# Reshaping a minibinder against a VRR-NUC domain

We start with a helical minibinder of 88 residues, lying across its target, a VRR-NUC domain-containing protein from Caudoviricetes. Every structure and every change in binding that follows comes from computation, not measurement.

Target sequence: MATVGRLTPGPRWILWSKKMTATNTKKTRRSEHVEQREFVSWFRKTFDGVRIFAIPNGEARSKSVGLRLAAEGVSKGVPDLFVPEWLWWCEMKQADGGTVSKEQKDWHEYLRWCGYNVSVCHGIEEAQEEARRLYAARHP

Starting design: MATIEERFFKLLARIEAGKDDPDDLAADLIALAEDAPGEGLLAFQNLFRAIYPRIGSEELKRQMIDAVERLFEEYRAEAAEEAEEEGQ

Backbone model:
Amino acid sequence: MATVGRLTPGPRWILWSKKMTATNTKKTRRSEHVEQREFVSWFRKTFDGVRIFAIPNGEARSKSVGLRLAAEGVSKGVPDLFVPEWLWWCEMKQADGGTVSKEQKDWHEYLRWCGYNVSVCHGIEEAQEEARRLYAARHP
Amino acid sequence: MATIEERFFKLLARIEAGKDDPDDLAADLIALAEDAPGEGLLAFQNLFRAIYPRIGSEELKRQMIDAVERLFEEYRAEAAEEAEEEGQ
Repeated sequence: MATVGRLTPGPRWILWSKKMTATNTKKTRRSEHVEQREFVSWFRKTFDGVRIFAIPNGEARSKSVGLRLAAEGVSKGVPDLFVPEWLWWCEMKQADGGTVSKEQKDWHEYLRWCGYNVSVCHGIEEAQEEARRLYAARHP
Repeated sequence: MATIEERFFKLLARIEAGKDDPDDLAADLIALAEDAPGEGLLAFQNLFRAIYPRIGSEELKRQMIDAVERLFEEYRAEAAEEAEEEGQ
């Protein structure tokens, strides 16, 4: 799919983008999956009462065609983790490398425009450090 | 009575038009999410993302997080039930 003018800021095109290209659903490496799971467990124990959601990696499951298309238009490149009370999106990457795709960069720009904090964290230790920083900023 | 899908797209159109108070949109999204099936979780997150940072009322923010959390719980429960049925 050609995406002329892709990812210009604005809720409409991102909210409803059917993108299509051609971006295949990326498989996360197994170690990223493990680190994400360990980070979420640690987060829930450390910051009682602050909710964290892991965005499902599977295909949209709605039987309604319209709702499935709406979900598919957003799922490519959305960061892995969301903490709504902190307005925080966290993209988890392998500790030893891992690149941010173009779709991910476009989502980061849009979410920042909306007013969210967006972090790219290479490994669980970076994610934990970022979480502590955000917590401290909210509790000076 | 309008379907969940019809209500979803009407709310999306209001968000895209950008003329509504974010708190009014939030109240309507919360009500819609409370009526929605868990399988629609990913679609409803699209609406949530667009308006959540602009909500002025802390109570509405909390209510919206609660509604999304329930959708997550139902989504996971439905997925687990389907996996059990397919594994028989």

The binder's third helix runs through the middle of the interface, where Phe48, Arg49, Tyr52 and Pro53 meet a largely hydrophobic patch that includes the target's Phe82, Pro84, Leu87, Trp89, Trp107 and Tyr116. The fourth helix covers the target's Phe53 and Pro56 and forms salt bridges with its Arg51 and Arg61. The first helix, and the loop leading into the third, sit along the target's stretch from Ser62 to Ala70.

At each step we make a few swaps in the incumbent, the best design so far, and compare the result with it.

## 1. F48L, R49I and Y52L

All three swaps lie in the third helix. Phe48 rests on the target's Phe82, Arg49 stretches across its Val78, Trp89 and Trp107, and Tyr52 covers its Pro84 and Leu87 while hydrogen bonding to the Pro84 backbone.

The set is predicted to diminish binding sharply, so the starting design stays. The binder shifts, Leu48 loses the target's Phe82, and Leu52 cannot make the hydrogen bond, though Ile49 still reaches both tryptophans. Removing two aromatic rings at once may leave the patch underfilled, but we cannot blame any one swap.

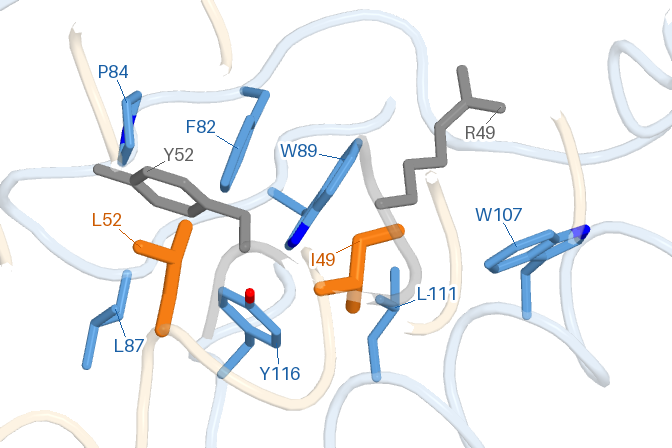
R49I and Y52L near the target's Pro84, Leu87, Trp89 and Trp107, with old side chains gray, new ones orange and target residues blue. The close-ups each come from a single predicted structure, whose polar contacts are dashed; the text goes by what most predictions agree on, which may be fewer bonds.

## 2. F8Y and Y52L

Phe8, in the first helix, lies against the target's Leu67 and Ala70. It gains a hydroxyl, while Tyr52 again gives up its ring over the target's Pro84.

This pair is predicted to be very harmful. The model cannot place the binder reliably, so we have no new contacts to read. Either an extra polar group at a nonpolar contact or the lost hydrogen bond could contribute.

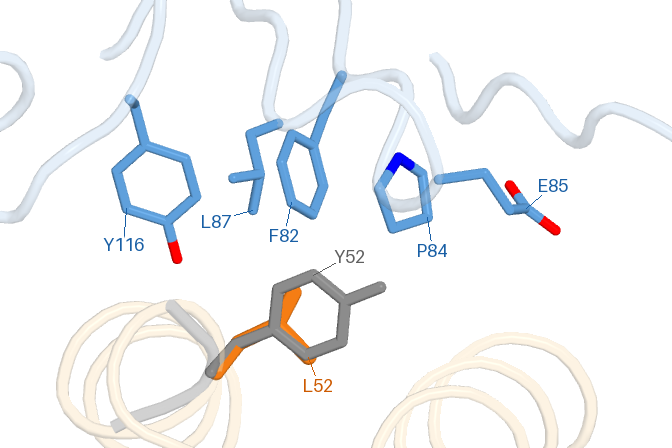
Y52L, laid onto the earlier pose, near the target's Phe82, Pro84 and Leu87.

## 3. A50P and Y52L

Now the same leucine is paired with a proline in the third helix, replacing an alanine that only grazes the target's Tyr110.

Predicted binding falls steeply, again without a trustworthy pose. Proline restricts the backbone and lacks an amide hydrogen, so this version of the interface may be unable to absorb both that change and the loss of the tyrosine.

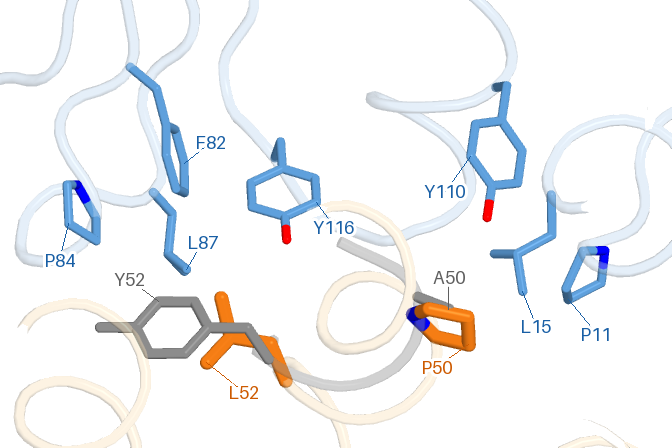
Y52L and A50P, laid onto the earlier pose, near the target's Pro84, Leu87 and Tyr110.

## 4. F48M, Y52R and F72Y

Here we change three aromatic residues: Phe48 on the target's Phe82, Tyr52 on its Pro84 and Leu87, and the fourth helix's Phe72 on its Phe53 and Pro56.

The combination is predicted to be severely harmful, and its placement is uncertain. A charge facing proline and leucine is a plausible problem, although the other swaps may share the cost.

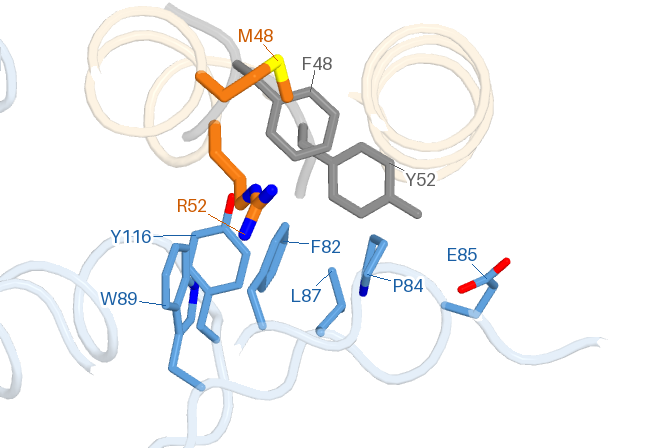
Y52R and F48M, laid onto the earlier pose, near the target's Phe82, Pro84 and Leu87.

## 5. A43M, Y52F and A79E

Ala43, early in the third helix, touches the target's Leu67, and Ala79, in the fourth, brushes its Arg61. Tyr52 loses only the hydroxyl that can bond to the target's Pro84.

These swaps are predicted to be probably harmful, and we keep the starting design. Met43 extends to the target's Ala70 and Ala71, while Glu79 finds no stable partner. Phe52 keeps its nonpolar contacts, so the missing hydrogen bond may matter in this setting.

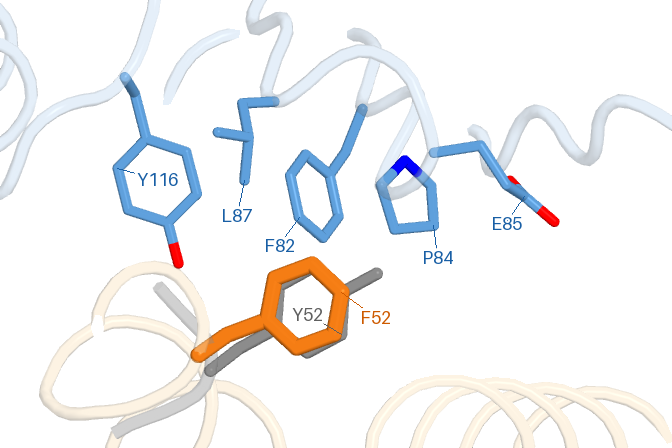
Y52F near the target's Phe82, Pro84 and Leu87.

## 6. G40H and R49I

Gly40, in the loop before the third helix, has no lasting contact with the target. Arg49 lies over the target's Val78, Trp89 and Trp107, and its backbone hydrogen bonds to Tyr116.

Together, these swaps are predicted to boost binding, and we have a new incumbent. His40 hydrogen bonds to the target's Ser62 and leans on its Leu67, while the neighboring Glu39 gains a backbone hydrogen bond to that serine. Ile49 keeps the backbone bond and nestles among the target's Trp89, Trp107, Leu111 and Tyr116. An uncharged, branched side chain probably suits that pocket better than arginine, but the credit belongs to the pair.

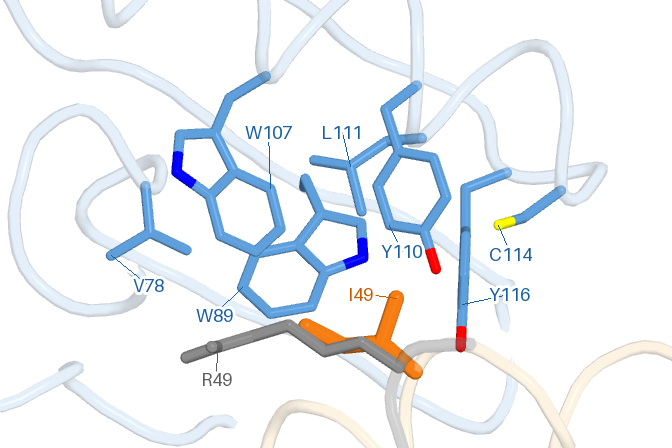
R49I among the target's Trp89, Trp107, Leu111 and Tyr116.

## 7. I65H and E82Y

In the fourth helix, Ile65 contacts the target's Arg51, Phe53, Pro84 and Glu85, and Glu82 forms a salt bridge with its Arg61.

The changes are predicted to diminish binding greatly, so neither is kept. His65 hydrogen bonds to the target's Arg51 but loses its Phe53, and Tyr82 makes no consistent contact. A polar ring may fit poorly where an aliphatic side chain sat, though the tyrosine could also be responsible.

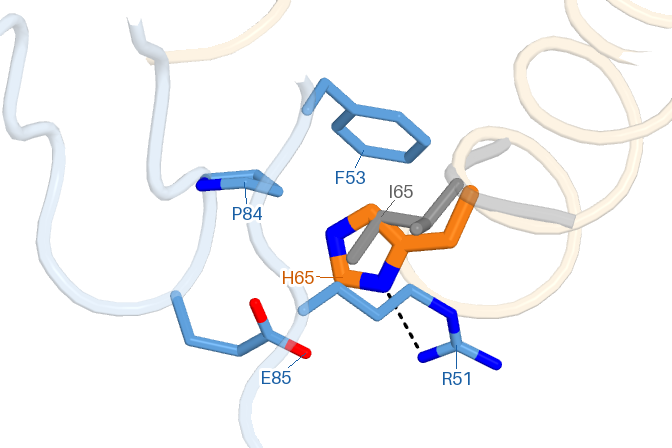
I65H near the target's Arg51, Phe53, Pro84 and Glu85.

## 8. E34R, A50P and Y52L

Glu34, in the second helix, has no regular target partner. Ala50 skims the target's Tyr110, and Tyr52 still covers its Pro84 and Leu87, with the hydrogen bond to Pro84.

This trio is predicted to be helpful and joins His40 and Ile49 in the incumbent. Leu52 keeps both nonpolar contacts, Pro50 lightly touches the target's Tyr110 and Cys114, and Arg34 finds no partner. Elsewhere, Ala43 gains the target's Ala71 and Gln45 its Val74, suggesting that the third helix settles differently.

Notice that A50P and Y52L were predicted to be very harmful in step 3. The differences now are His40, Ile49 and Arg34, so the effect of a swap appears to depend on its company.

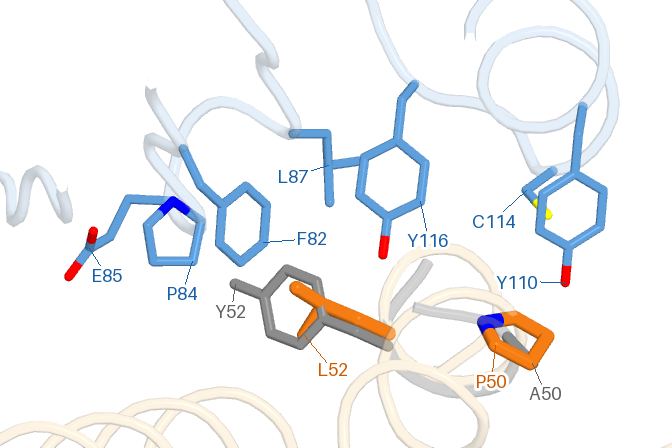
Y52L and A50P near the target's Pro84, Leu87, Tyr110 and Cys114.

## 9. H40F and R54Y

His40 hydrogen bonds to the target's Ser62 and touches its Leu67. Arg54, in the third helix, is only marginally in contact with the target's Trp113 and Cys114.

A large drop in binding is predicted, and the incumbent stands. Phe40 loses its hold on the target, while Tyr54 reaches the target's Arg6, Leu7 and Cys114. The whole binder moves, bringing its first helix against the target's Trp16. The new contacts perhaps come at the expense of a better original fit.

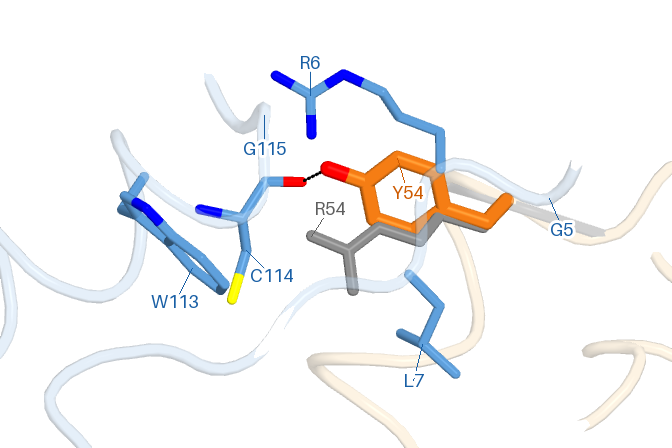
R54Y, with the old binder laid onto the new pose, near the target's Arg6, Leu7 and Cys114.

## 10. H40G, I49R and E78Q

We undo step 6, removing His40 from the target's Ser62 and Ile49 from its tryptophan-lined pocket. The fourth helix's Glu78, at the fringe of the target's Arg61, also loses its charge.

This is predicted to be highly harmful, and no dependable pose emerges. The result echoes step 3: Pro50 and Leu52 seem to need His40, Ile49 or both, although E78Q clouds the comparison.

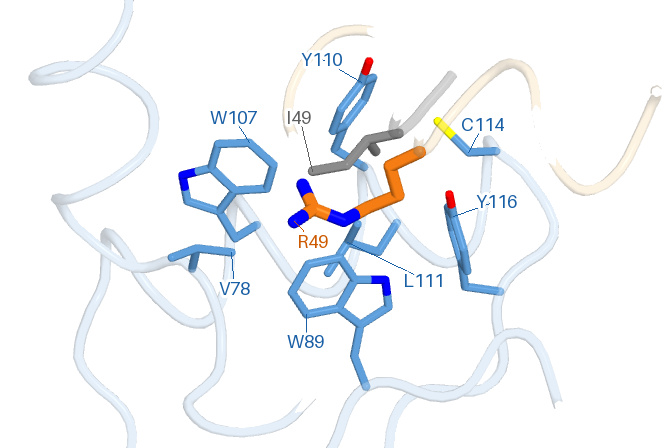
I49R, laid onto the earlier pose, near the target's Trp89, Trp107, Leu111 and Tyr116.

## 11. E73L and E82D

Both positions are in the fourth helix. Glu73 has no steady partner on the target, while Glu82 pairs with its Arg61.

The swaps are predicted to be harmless, but without a gain the incumbent stays. Leu73 remains out of contact and Asp82 keeps the salt bridge, presumably because the flexible arginine accommodates a shorter acid.

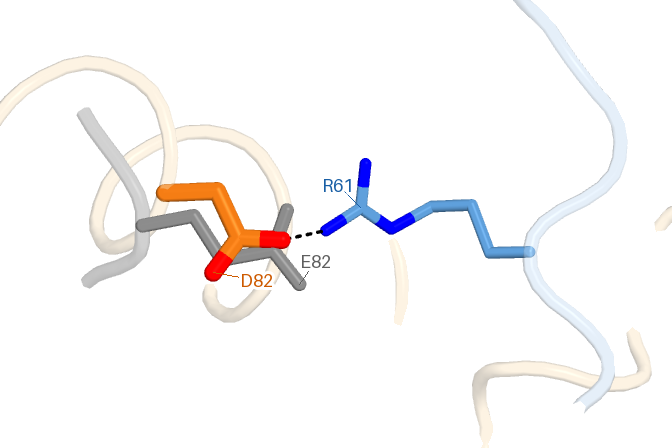
E82D beside the target's Arg61.

## 12. I65V and A79R

Ile65 now touches the target's Arg51, Pro84 and Glu85, and Ala79 sits just within reach of its Arg61.

Predicted binding is essentially unchanged, and we keep neither swap. Val65 retains the target's Arg51 and Pro84, suggesting that a smaller aliphatic residue suffices. Arg79 lies against the target's Arg61 despite their like charges, which solvent may screen.

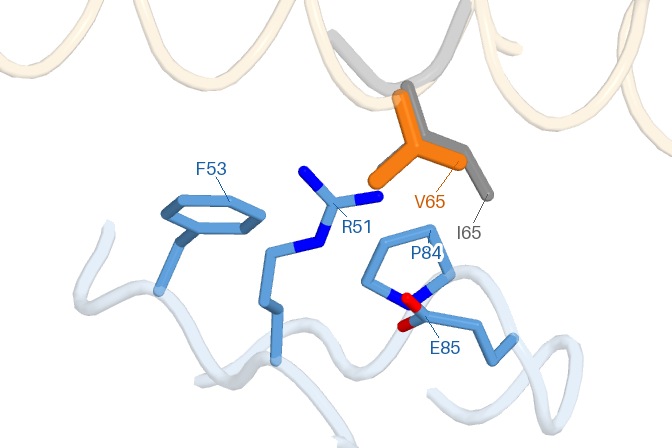
I65V near the target's Arg51, Pro84 and Glu85.

## 13. P53Y and A79Q

Pro53, in the third helix, fits against the target's Leu87, Cys114 and Tyr116. Ala79 again offers only its faint contact with the target's Arg61.

The pair is predicted to diminish binding and is set aside. Tyr53 keeps all three partners, adds the target's Gly115 and hydrogen bonds to its Cys114 backbone, while Gln79 just brushes its Gly58. Farther away, Glu39 loses its backbone bond to the target's Ser62. The contacts do not clearly explain the decline.

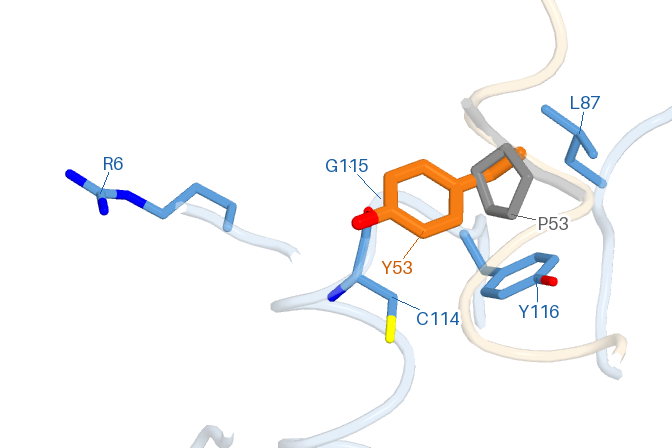
P53Y, with the old binder laid onto the new pose, near the target's Leu87, Cys114, Gly115 and Tyr116.

## 14. F8H, Q45M and P53R

Phe8 touches the target's Leu67 and Ala70, Gln45 its Val74, and Pro53 its Leu87, Cys114 and Tyr116.

On balance this step is predicted to be harmless, leaving the incumbent in place. His8 retains only the target's Leu67, Arg53 meets its Leu87 and Gly115, and Met45 spreads over its Ile55, Val74 and Trp89. The binder's loop loses its hydrogen bonds to the target's Ser62. Methionine's wider nonpolar contact may offset those losses, and proline does not appear essential at position 53.

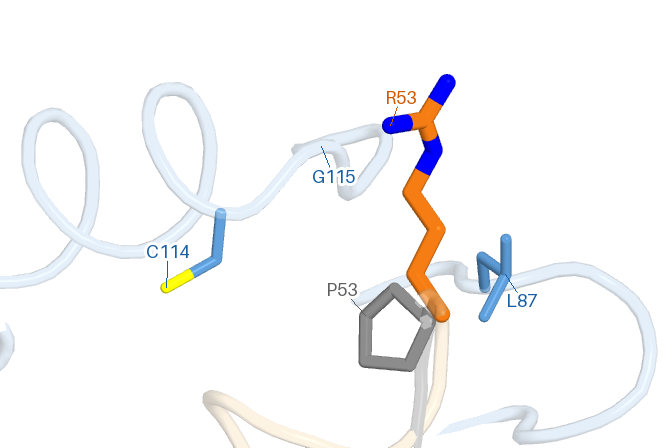
P53R, with the old binder laid onto the new pose, near the target's Leu87, Cys114 and Gly115.

## 15. E5D and E82H

Glu5, in the first helix, hydrogen bonds to the target's Ser64 and touches its Leu67. Glu82 supplies the salt bridge to the target's Arg61.

The predicted effect is neutral, so the incumbent holds. Asp5 preserves both contacts, and His82 rests against the arginine without a salt bridge. That charge pair seems dispensable, which turns suspicion in step 7 toward His65.

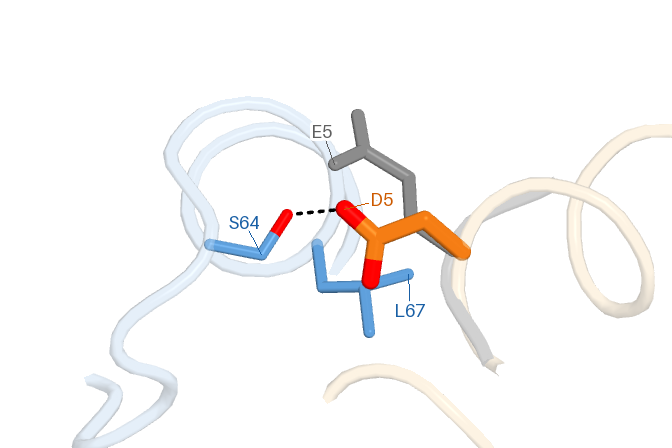
E5D, with the old binder laid onto the new pose, near the target's Ser64 and Leu67.

## 16. E5H, P50L and E69K

Glu5 bonds to the target's Ser64, and Pro50 borders its Tyr110 and Cys114. Glu69, in the fourth helix, touches the target's Phe53 and forms a salt bridge with its Arg51.

These swaps are predicted to diminish binding drastically and are dropped. His5 loses the hydrogen bond, Leu50 contacts the target's Leu7 and Trp13 instead, and Lys69 keeps only its Phe53. Reversing the charge near the target's Arg51 is a likely cost, though not an isolated one.

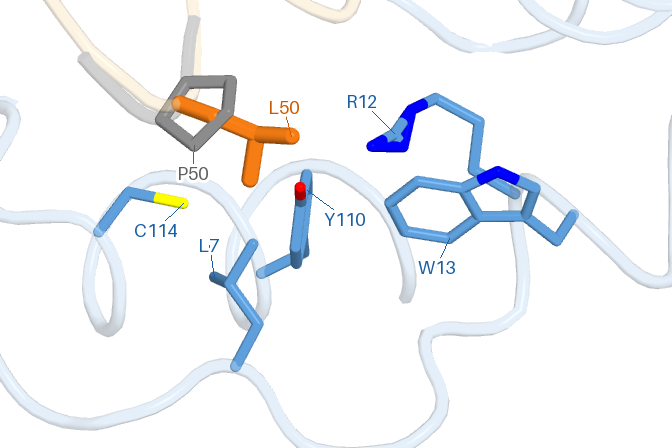
P50L, with the old binder laid onto the new pose, near the target's Leu7, Trp13, Tyr110 and Cys114.

## 17. F72V and Y75L

Two rings in the fourth helix give way to aliphatic side chains. Phe72 covers the target's Phe53, Ile55 and Pro56, and Tyr75 its Pro56 and Arg61.

The exchange is predicted to be harmless, with no gain to carry forward. Val72 keeps the target's Phe53 and Leu75 its Pro56. New contacts, including Val68 with the target's Phe53 and Phe48 with its Trp89, may compensate for the lost bulk.

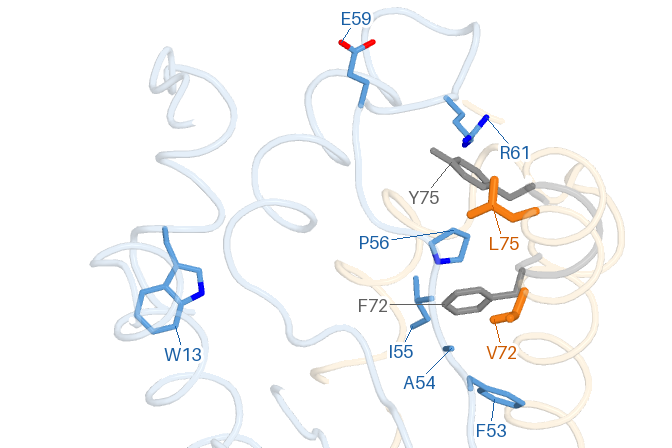
F72V and Y75L near the target's Phe53, Ile55, Pro56 and Arg61.

## 18. E39D and E73D

Two acids are shortened. The loop's Glu39 touches the target's Arg61 and Ser62 and hydrogen bonds with its Ser62 and Lys63, while Glu73 has no stable contact.

Binding is predicted to stay about level, and the incumbent remains. Asp39 keeps touching the arginine and serine but loses the hydrogen bonds, and Asp73 stays uninvolved. Those bonds may contribute little, as they compete with water.

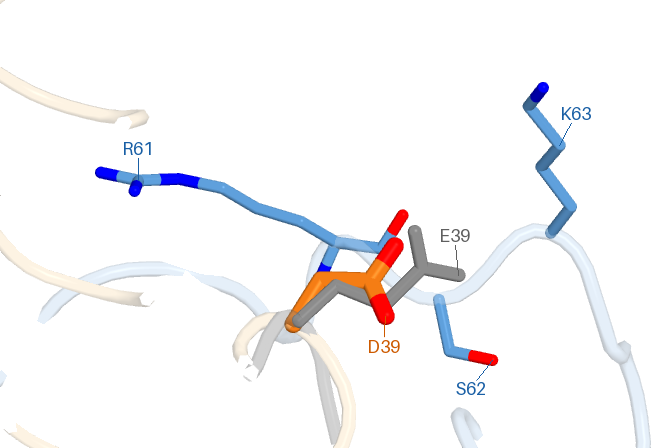
E39D, with the old binder laid onto the new pose, near the target's Arg61, Ser62 and Lys63.

## What this target wants

The best design overall comes from step 8 and carries E34R, G40H, R49I, A50P and Y52L. It is predicted to bind far better than the start, with a confidently modelled interface.

Final design: MATIEERFFKLLARIEAGKDDPDDLAADLIALARDAPGEHLLAFQNLFIPILPRIGSEELKRQMIDAVERLFEEYRAEAAEEAEEEGQ

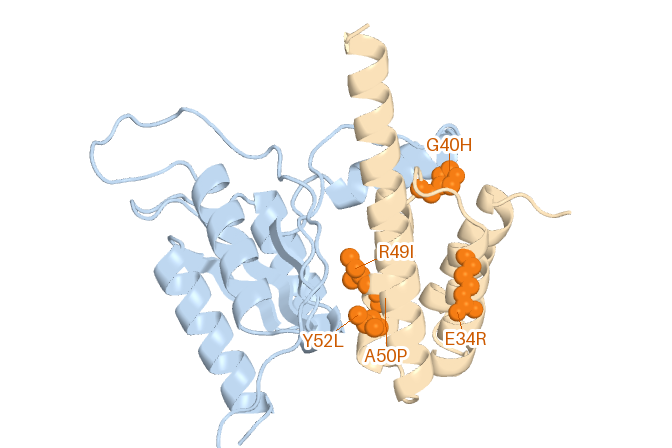
The final complex, with the target pale blue, the binder pale orange and the side chains that differ from the start as orange spheres.

The predictions favor a hydrophobic third helix at the center: isoleucine at binder position 49 among the target's Trp89, Trp107, Leu111 and Tyr116, phenylalanine at 48 against its Phe82, and leucine at 52 over its Pro84 and Leu87. They pair Ile49 with histidine at 40, beside the target's Ser62 and Leu67. Pro50 and Leu52 are favored only alongside that pair and Arg34, so these five are best kept together.

Around this center, the favored designs keep a small aliphatic residue at binder position 65, acids at 66 and 69 facing the target's Arg51, and an acid at 5 for its Ser64. Binder positions 39, 73 and 82 look more forgiving, and 72 and 75 accept smaller nonpolar side chains.

The predictions argue for caution with histidine at binder position 65, lysine at 69, tyrosine at 53 or 54, and stripping the rings from 48 and 52 together, although each came with other swaps. Extra contacts alone do not make a design better, and those that accompany a shift toward the target's N-terminal segment go with much weaker predicted binding.